The target was a DUF1573 domain-containing protein from an unclassified Chloroflexota bacterium, possibly just one domain of it: MMPSTEGPRLGVESLAVDRWRITNEGAAAVRLLETRFPHGRFRGESLQHDREIAPGESITLSLRVKTSGGPGEIVDNAFLILRLDSWRVLARLRIRFDAGRAAHPEVVVVTSQRAGFSGVEE

The starting binder was a nanobody, numbered here straight along its chain rather than by an antibody scheme: QVQLQESGGGLEQAGDSLRLSCAASGLDLEDYDVGWFRQAPGKEREFVAYISFLGDTTYYTNSVKGRFTISRDNAKNTVYLQMNSLKPEDTAVYYCARGRDNNGSRPLSEYDYWGQGTQVTVSS

Folding the sequences together gives this model.
Amino acid sequence: MMPSTEGPRLGVESLAVDRWRITNEGAAAVRLLETRFPHGRFRGESLQHDREIAPGESITLSLRVKTSGGPGEIVDNAFLILRLDSWRVLARLRIRFDAGRAAHPEVVVVTSQRAGFSGVEE
Amino acid sequence: QVQLQESGGGLEQAGDSLRLSCAASGLDLEDYDVGWFRQAPGKEREFVAYISFLGDTTYYTNSVKGRFTISRDNAKNTVYLQMNSLKPEDTAVYYCARGRDNNGSRPLSEYDYWGQGTQVTVSS
Repeated sequence: MMPSTEGPRLGVESLAVDRWRITNEGAAAVRLLETRFPHGRFRGESLQHDREIAPGESITLSLRVKTSGGPGEIVDNAFLILRLDSWRVLARLRIRFDAGRAAHPEVVVVTSQRAGFSGVEE
Repeated sequence: QVQLQESGGGLEQAGDSLRLSCAASGLDLEDYDVGWFRQAPGKEREFVAYISFLGDTTYYTNSVKGRFTISRDNAKNTVYLQMNSLKPEDTAVYYCARGRDNNGSRPLSEYDYWGQGTQVTVSS
């Protein structure tokens, strides 16, 4: 499925559990307003930003998370949610907890939707 | 302060319809699964219905399937429970709750914020 040409296109990469690179892969500048990790096993509170990201620009964010998982556990439905003005970008995460209970996030897919969207339509 | 507030309960006759609302303040429900639970007098609180935060998945306990519909309106920061074809056994206090792990779970321990409840009474 091809993303909408009207919506934002962001690349999201985990550099570490608490360091995240965001790249504007679209043609228009975007303004990042808020980040949040809502999942209880990989939870980061709302953090406000005011960062314009030009087309092709990457920024690196320090985002604190609280983690909860046992050795070898997998959480495959965590998210980093990026709020823009009229859009939100959802980076679905797979979190692997190692033998020492450290969390290792991997970005699985990045999608976008209009802020306030309530349905399943794409 | 995070609050969930149920409303819309009342006294109904069997066969009637009623819609409950769960409105949130201090958090954006669009980021969380939401469940409805109910507790009849003398009974344990039980799962009724659940809707995923993406809105694409719903579940219902068997006794309400086909009669109750859960939905969300994220622009209004509200989740609804439409209850049709009410029966006396639907009489209970109804609670909404926010999912902790967004994993569609039914146990009460998987929900980390709860509303105060709204009474639904259905007479025969």

The site on the target combined strands bearing hydrophobic F79, I81 and L90 and positively charged R36 and R88, loops around P38 to R41 and D76 to N77, and a stretch near the C-terminus that included G116 and F117. At the start, the binder's CDR1 brought acidic side chains to the arginines, CDR2 met F79, CDR3 lay along the loops, and framework residue N74 rested on G116 to S118.

All structures and binding effects here were computed, and none was tested by experiment. Each design was made from the running best and compared with it.

## Design 1: F53L

We began in the binder's CDR2, where F53 packed against the target's F79. Changing it to leucine was predicted to diminish binding sharply, and no reliable complex emerged. Leucine is hydrophobic too, so greasiness alone was apparently not enough, and shape may have mattered.

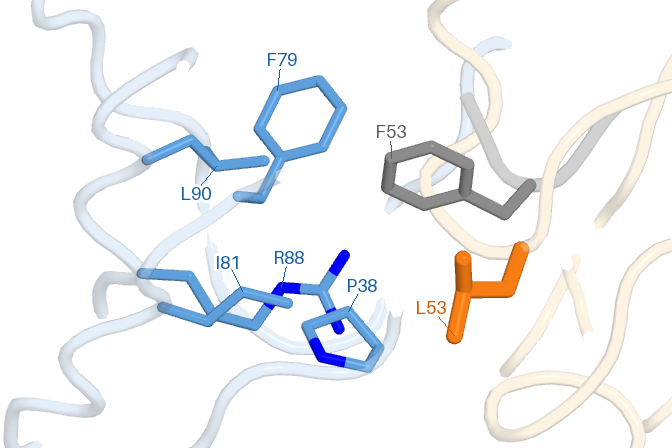
F53L near the target's F79, I81 and L90, with the old side chain in gray, the new one in orange and target residues in blue. Here and below, any dashes link polar atoms that lie close in one sampled model; only those that persist from model to model count as bonds in the text.

## Design 2: R98N+R100K

In CDR3, R98 sat near the like-charged R43 of the target, while R100 hydrogen-bonded through its backbone to the target's G40 and R43. The pair came out far behind in the prediction, with no dependable pose. Removing a repulsion might have been expected to help, but the two mutations could not be judged separately.

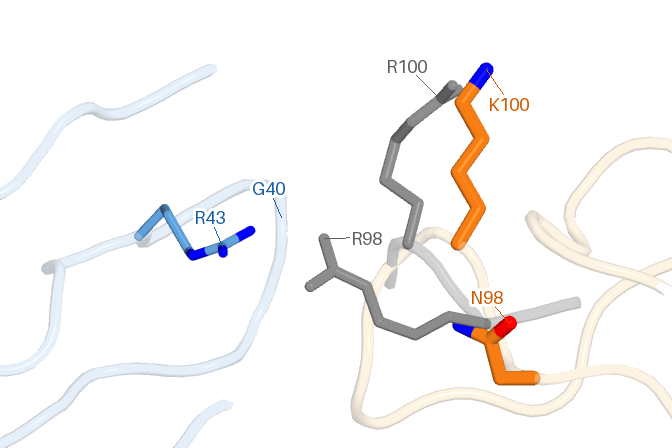
R98N+R100K with the target's G40 and R43.

## Design 3: N102E

The backbone of N102, also in CDR3, hydrogen-bonded to the target's N77. With glutamate here, predicted affinity fell steeply, and the binder's placement became uncertain. A backbone bond can in principle survive a new side chain, so asparagine may have been helping to shape the loop.

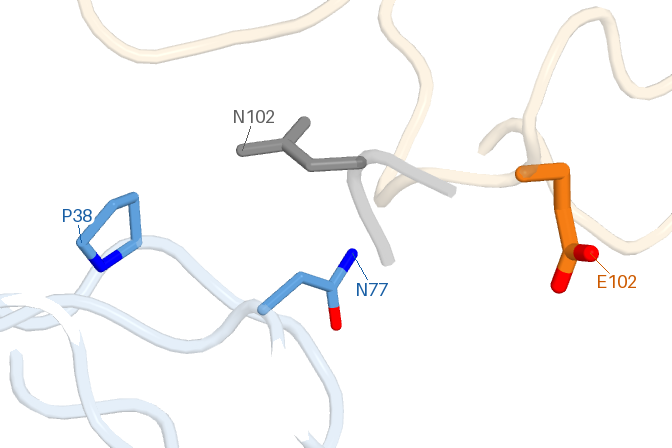
N102E laid onto the earlier pose, beside the target's P38 and N77.

## Design 4: D56G

D56, in CDR2, had no persistent contact with the target. Glycine in its place gave a much poorer predicted binder, which could not be positioned with confidence. The contacts did not explain this, though glycine's flexibility could have loosened the loop.

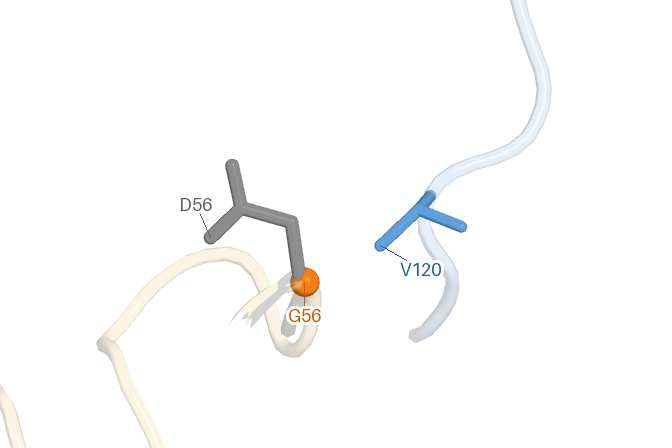
D56G laid onto the earlier pose, with the target's V120.

## Design 5: D101E

D101 in CDR3 packed on the target's H39 and R41, and its backbone hydrogen-bonded to H39 and N77. The mutation was predicted to be strongly deleterious, leaving no trustworthy pose. Glutamate keeps the charge and adds just one methylene, so the fit here probably depended on side-chain size.

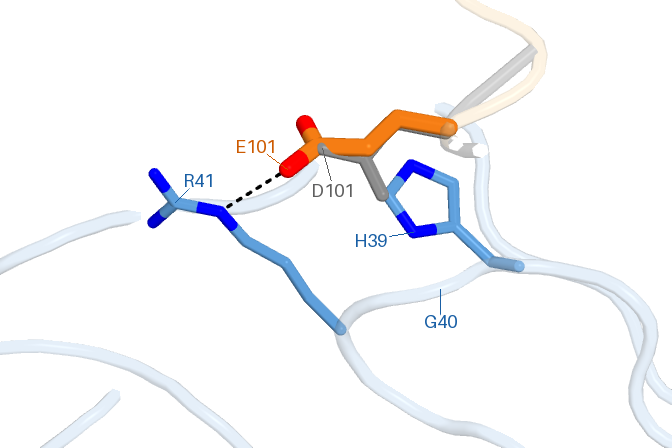
D101E against the target's H39, G40 and R41.

## Design 6: N103Y

Further along CDR3, N103 only grazed the target's N77. Tyrosine came out behind in the prediction, and the binding mode was left unresolved. Perhaps a bulky ring was hard to accommodate at this polar edge.

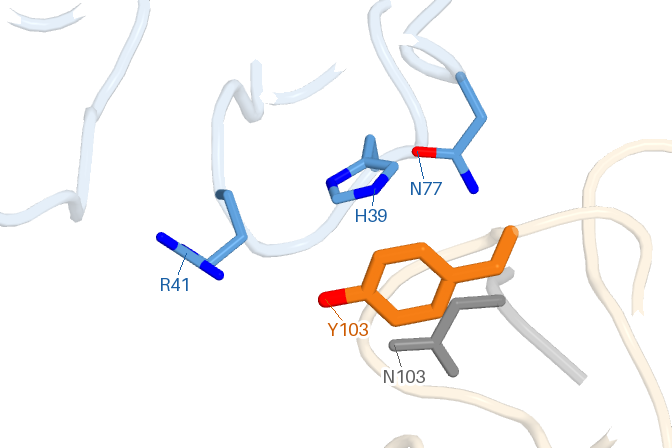
N103Y laid onto the earlier pose, near the target's H39, R41 and N77.

## Design 7: F53G

We returned to the binder's F53 and its packing on the target's F79, this time with glycine. Predicted affinity dropped a long way, and no convincing complex formed. Without a side chain, this position presumably had nothing to cover the hydrophobic surface with.

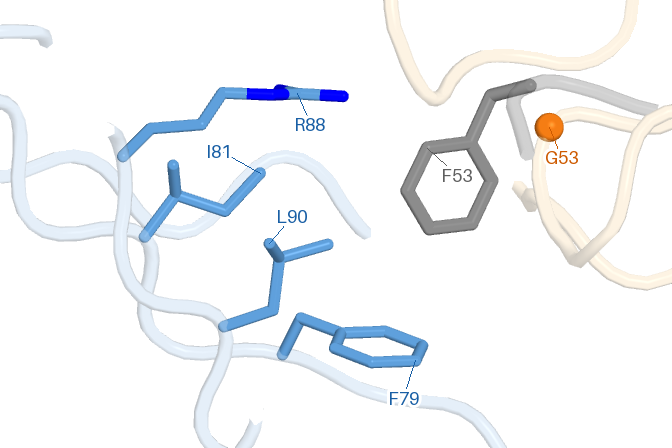
F53G laid onto the earlier pose, facing the target's F79, I81, R88 and L90.

## Design 8: D112Q

D112, late in CDR3, formed a salt bridge with the target's R43. Glutamine was predicted to diminish binding greatly, and the binder found no settled position. A neutral amide cannot make that bridge, and it may also have left the repulsion between the binder's R98 and R43 unbalanced.

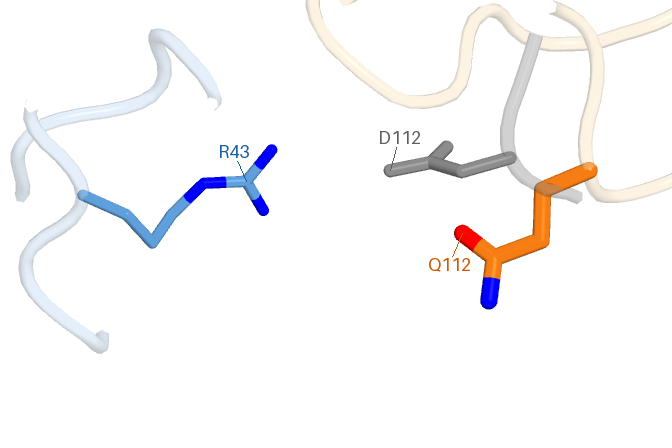
D112Q opposite the target's R43.

## Design 9: L54I

L54 in CDR2 brushed the target's F79, L90, S118 and G119. Its isomer made a poorer predicted binder. I54 lightly touched L90, R92 and Q113 instead, and the binder's D31 lost its packing on the target's P38. Branching closer to the backbone may have nudged the binder without adding any firm contact.

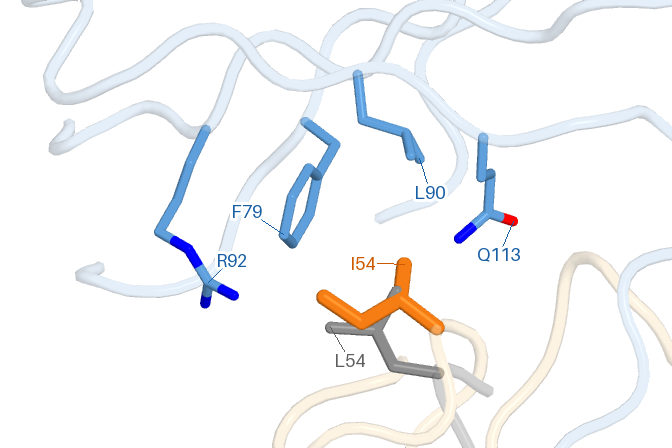
L54I among the target's F79, L90, R92 and Q113.

## Design 10: N102I

Next, isoleucine replaced the binder's N102, whose backbone bonded to the target's N77. The prediction put this design far behind, without a credible pose. As with glutamate, a change in the loop's preferred shape was a plausible cause.

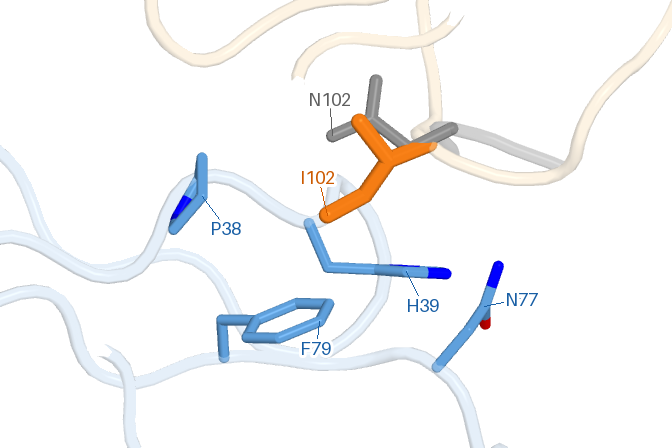
N102I near the target's P38, H39, N77 and F79.

## Design 11: N103D

The binder's N103, in glancing contact with the target's N77, now became aspartate. This was predicted to boost binding, and the design became the running best.

D103 packed against N77, and in CDR1, D28 gained packing and a salt bridge with the target's R36. There were costs: the binder's D31 left P38 and approached the like-charged E34, and D101 lost its backbone bonds to H39 and N77. Aspartate keeps asparagine's compact shape, and its charge may have suited this arginine-rich face.

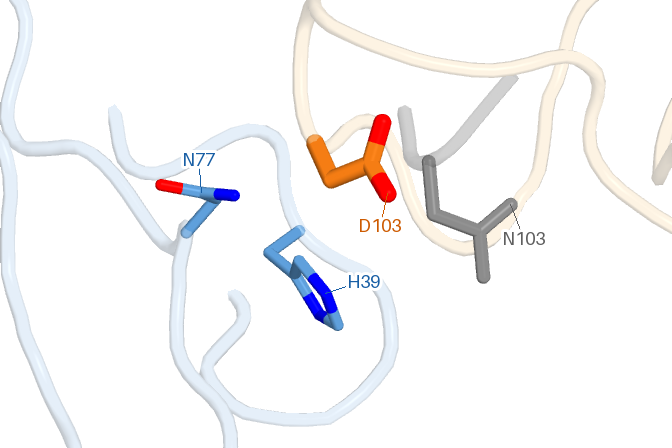
N103D by the target's H39 and N77, with the old binder laid onto the new pose.

## Design 12: D103S+S105T

In the new running best, D103 packed on the target's N77, and nearby S105 just reached it. Predicted affinity fell with this pair. S103 only skimmed N77, and T105 made no lasting contact. The binder's D31 regained P38, but D28 stopped packing on R36 and F53 stopped packing on I81. Losing the aspartate was a plausible cause, although its effect was not isolated.

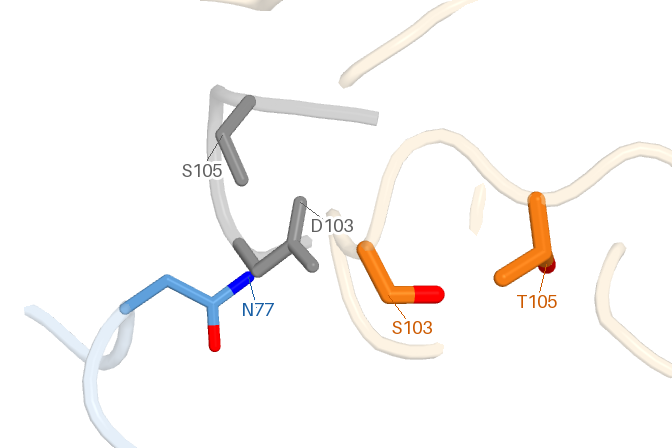
D103S+S105T near the target's N77, with the old binder laid onto the new pose.

## Design 13: T58N+D101H

The binder's T58 had no regular contact with the target, while D101 by now packed on H39. Together the mutations were predicted to be highly deleterious, and the pose was indeterminate. Histidine, like glutamate earlier, may have been too large at 101, but T58N could also have contributed.

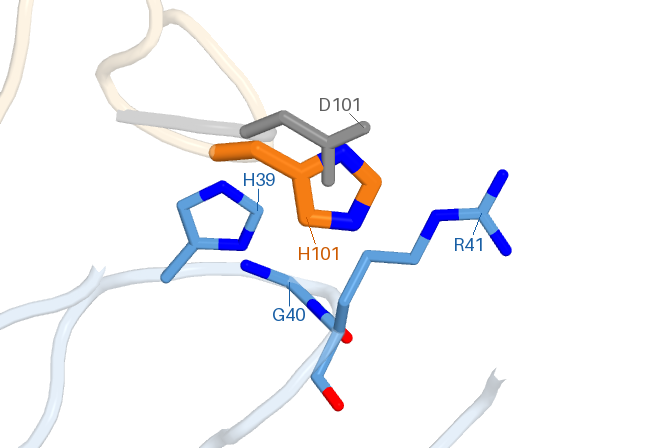
D101H laid onto the earlier pose, beside the target's H39, G40 and R41.

## Design 14: F53I+R100F

The binder's F53 now packed on the target's F79 and I81, with a backbone hydrogen bond to R88. R100 bonded through its backbone to G40 and R43, but lay near the like-charged R41. This design came out ahead in the prediction and took over as the running best, carrying N103D with it.

The pose shifted. I53 packed on F79 and L90 and kept the bond to R88, while F100 lay against P38 and H39. The binder's D31 returned to P38, Y32 hydrogen-bonded to R36, and L54 packed on T111, although D28 lost its packing on R36 and E30 its bond to G116.

An aromatic ring is a natural partner for proline and histidine, and it removed a positive charge near R41. Isoleucine may have fitted the shifted pose. Neither mutation could be credited alone.

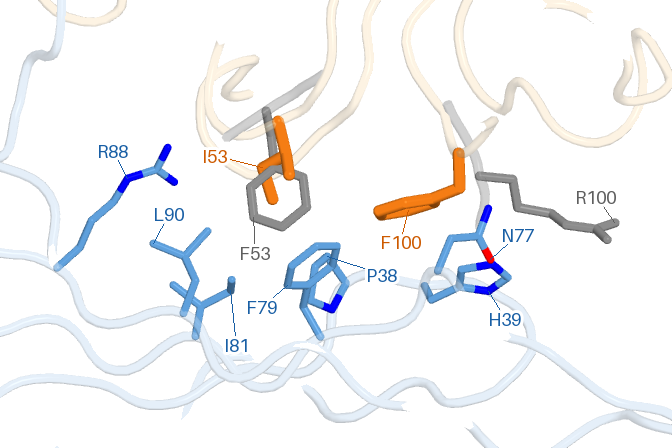
F53I+R100F with the target's P38, H39, F79 and L90, the old binder laid onto the new pose.

## Design 15: E30A+F100R

E30 in CDR1 hydrogen-bonded through its backbone to the target's R88, and F100 packed on P38 and H39. Alanine at 30, with arginine restored at 100, gave a far poorer predicted binder.

The pose moved again. A30 kept the bond to R88, R100 recovered its backbone bond with G40, and the binder's D56 gained a salt bridge with R92. However, the D28 bridge to R36, D31's packing on P38 and I53's bond to R88 all disappeared. This was consistent with F100 helping to hold the pose, though losing E30's charge could have mattered too.

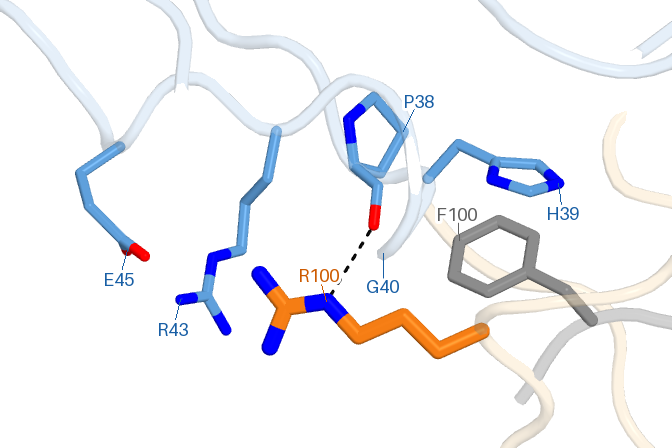
F100R near the target's P38, H39, G40 and R43, with the old binder laid onto the new pose.

## Design 16: Y32D

Y32 in CDR1 hydrogen-bonded to the target's R36 and packed on R36 and P38. Aspartate was predicted to diminish binding severely, and no clear pose remained. An acid near arginine might seem attractive, but this short side chain probably could not replace the ring's reach and packing.

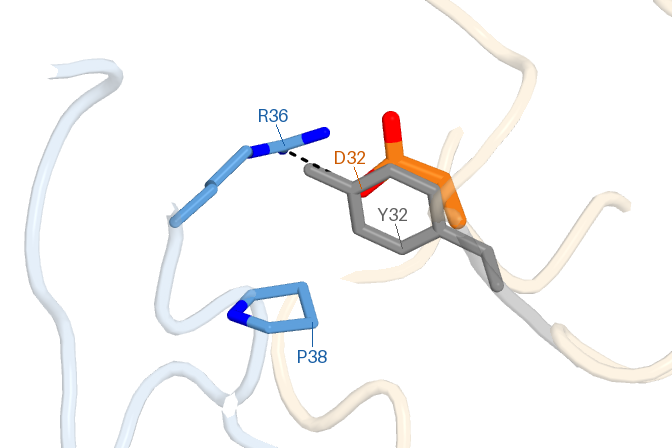
Y32D beside the target's R36 and P38.

## Design 17: E30L+D31A

The binder's E30 made its backbone bond to the target's R88, while D31 formed salt bridges with R36 and R88 and packed on P38 and I81. Predicted affinity plunged, and the complex could not be modelled reliably. Stripping both acids from beside the arginines was the likely reason, with D31 the stronger suspect, though it was never changed alone.

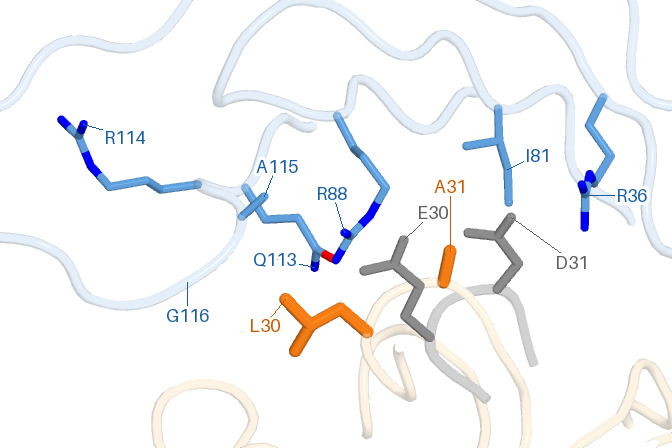
E30L+D31A near the target's R36, I81 and R88.

## Design 18: N102G

By this point the binder's N102 made only faint contact with the target's D76. Glycine was predicted to be strongly deleterious. G102 formed a backbone hydrogen bond to N77, and the binder's D56 bridged to R92, but D28 lost its bridge to R36, D31 left P38, and I53 lost its bond to R88. Such distant changes again suggested that asparagine shaped CDR3 and so influenced how the whole binder sat.

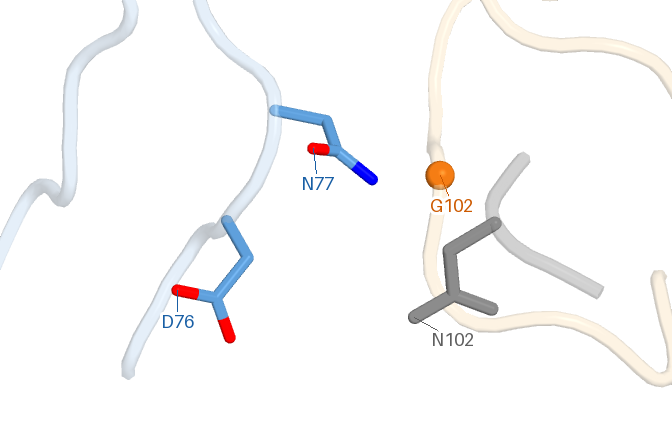
N102G with the target's D76 and N77.

## What this target wants

The best overall was design 14, carrying F53I+R100F+N103D: QVQLQESGGGLEQAGDSLRLSCAASGLDLEDYDVGWFRQAPGKEREFVAYISILGDTTYYTNSVKGRFTISRDNAKNTVYLQMNSLKPEDTAVYYCARGFDNDGSRPLSEYDYWGQGTQVTVSS

It was a far better predicted binder than the start, although its interface was modelled with only moderate confidence.

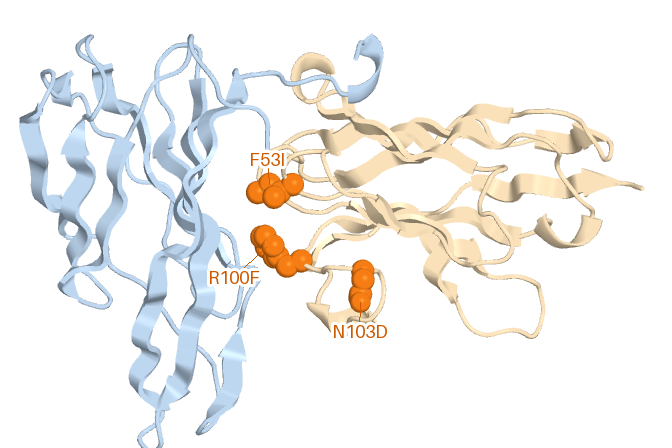
The final complex, with the target in pale blue, the binder in pale orange and the side chains that differ from the start as orange spheres.

The predictions favored acidic CDR1 residues facing the target's arginines, with D28 at R36 and D31 at both R36 and R88, alongside the ring of Y32 on R36 and P38. In CDR2 they favored hydrophobic side chains of particular shapes: I53 on the target's F79 and L90, and L54 on L90 and T111. I53 gained only in company with F100, whose ring covered the target's P38 and H39.

The rest of CDR3 did best with compact polar residues, D101, N102 and D103, near the target's D76 and N77, even though D103 was not among the main contacts of the final pose. The binder's R106 bridged to D76, and framework residues 72 to 75 and Y80 met the target's G116 to V120, but these positions were never varied.

The predictions argued against leucine or glycine at 53, isoleucine at 54, larger side chains at 101 or 103, and every replacement tried for N102. They also disfavored removing the CDR1 acids, the Y32 ring or the charge of D112, and D56G warned against assuming that a residue with no steady contact is free to change.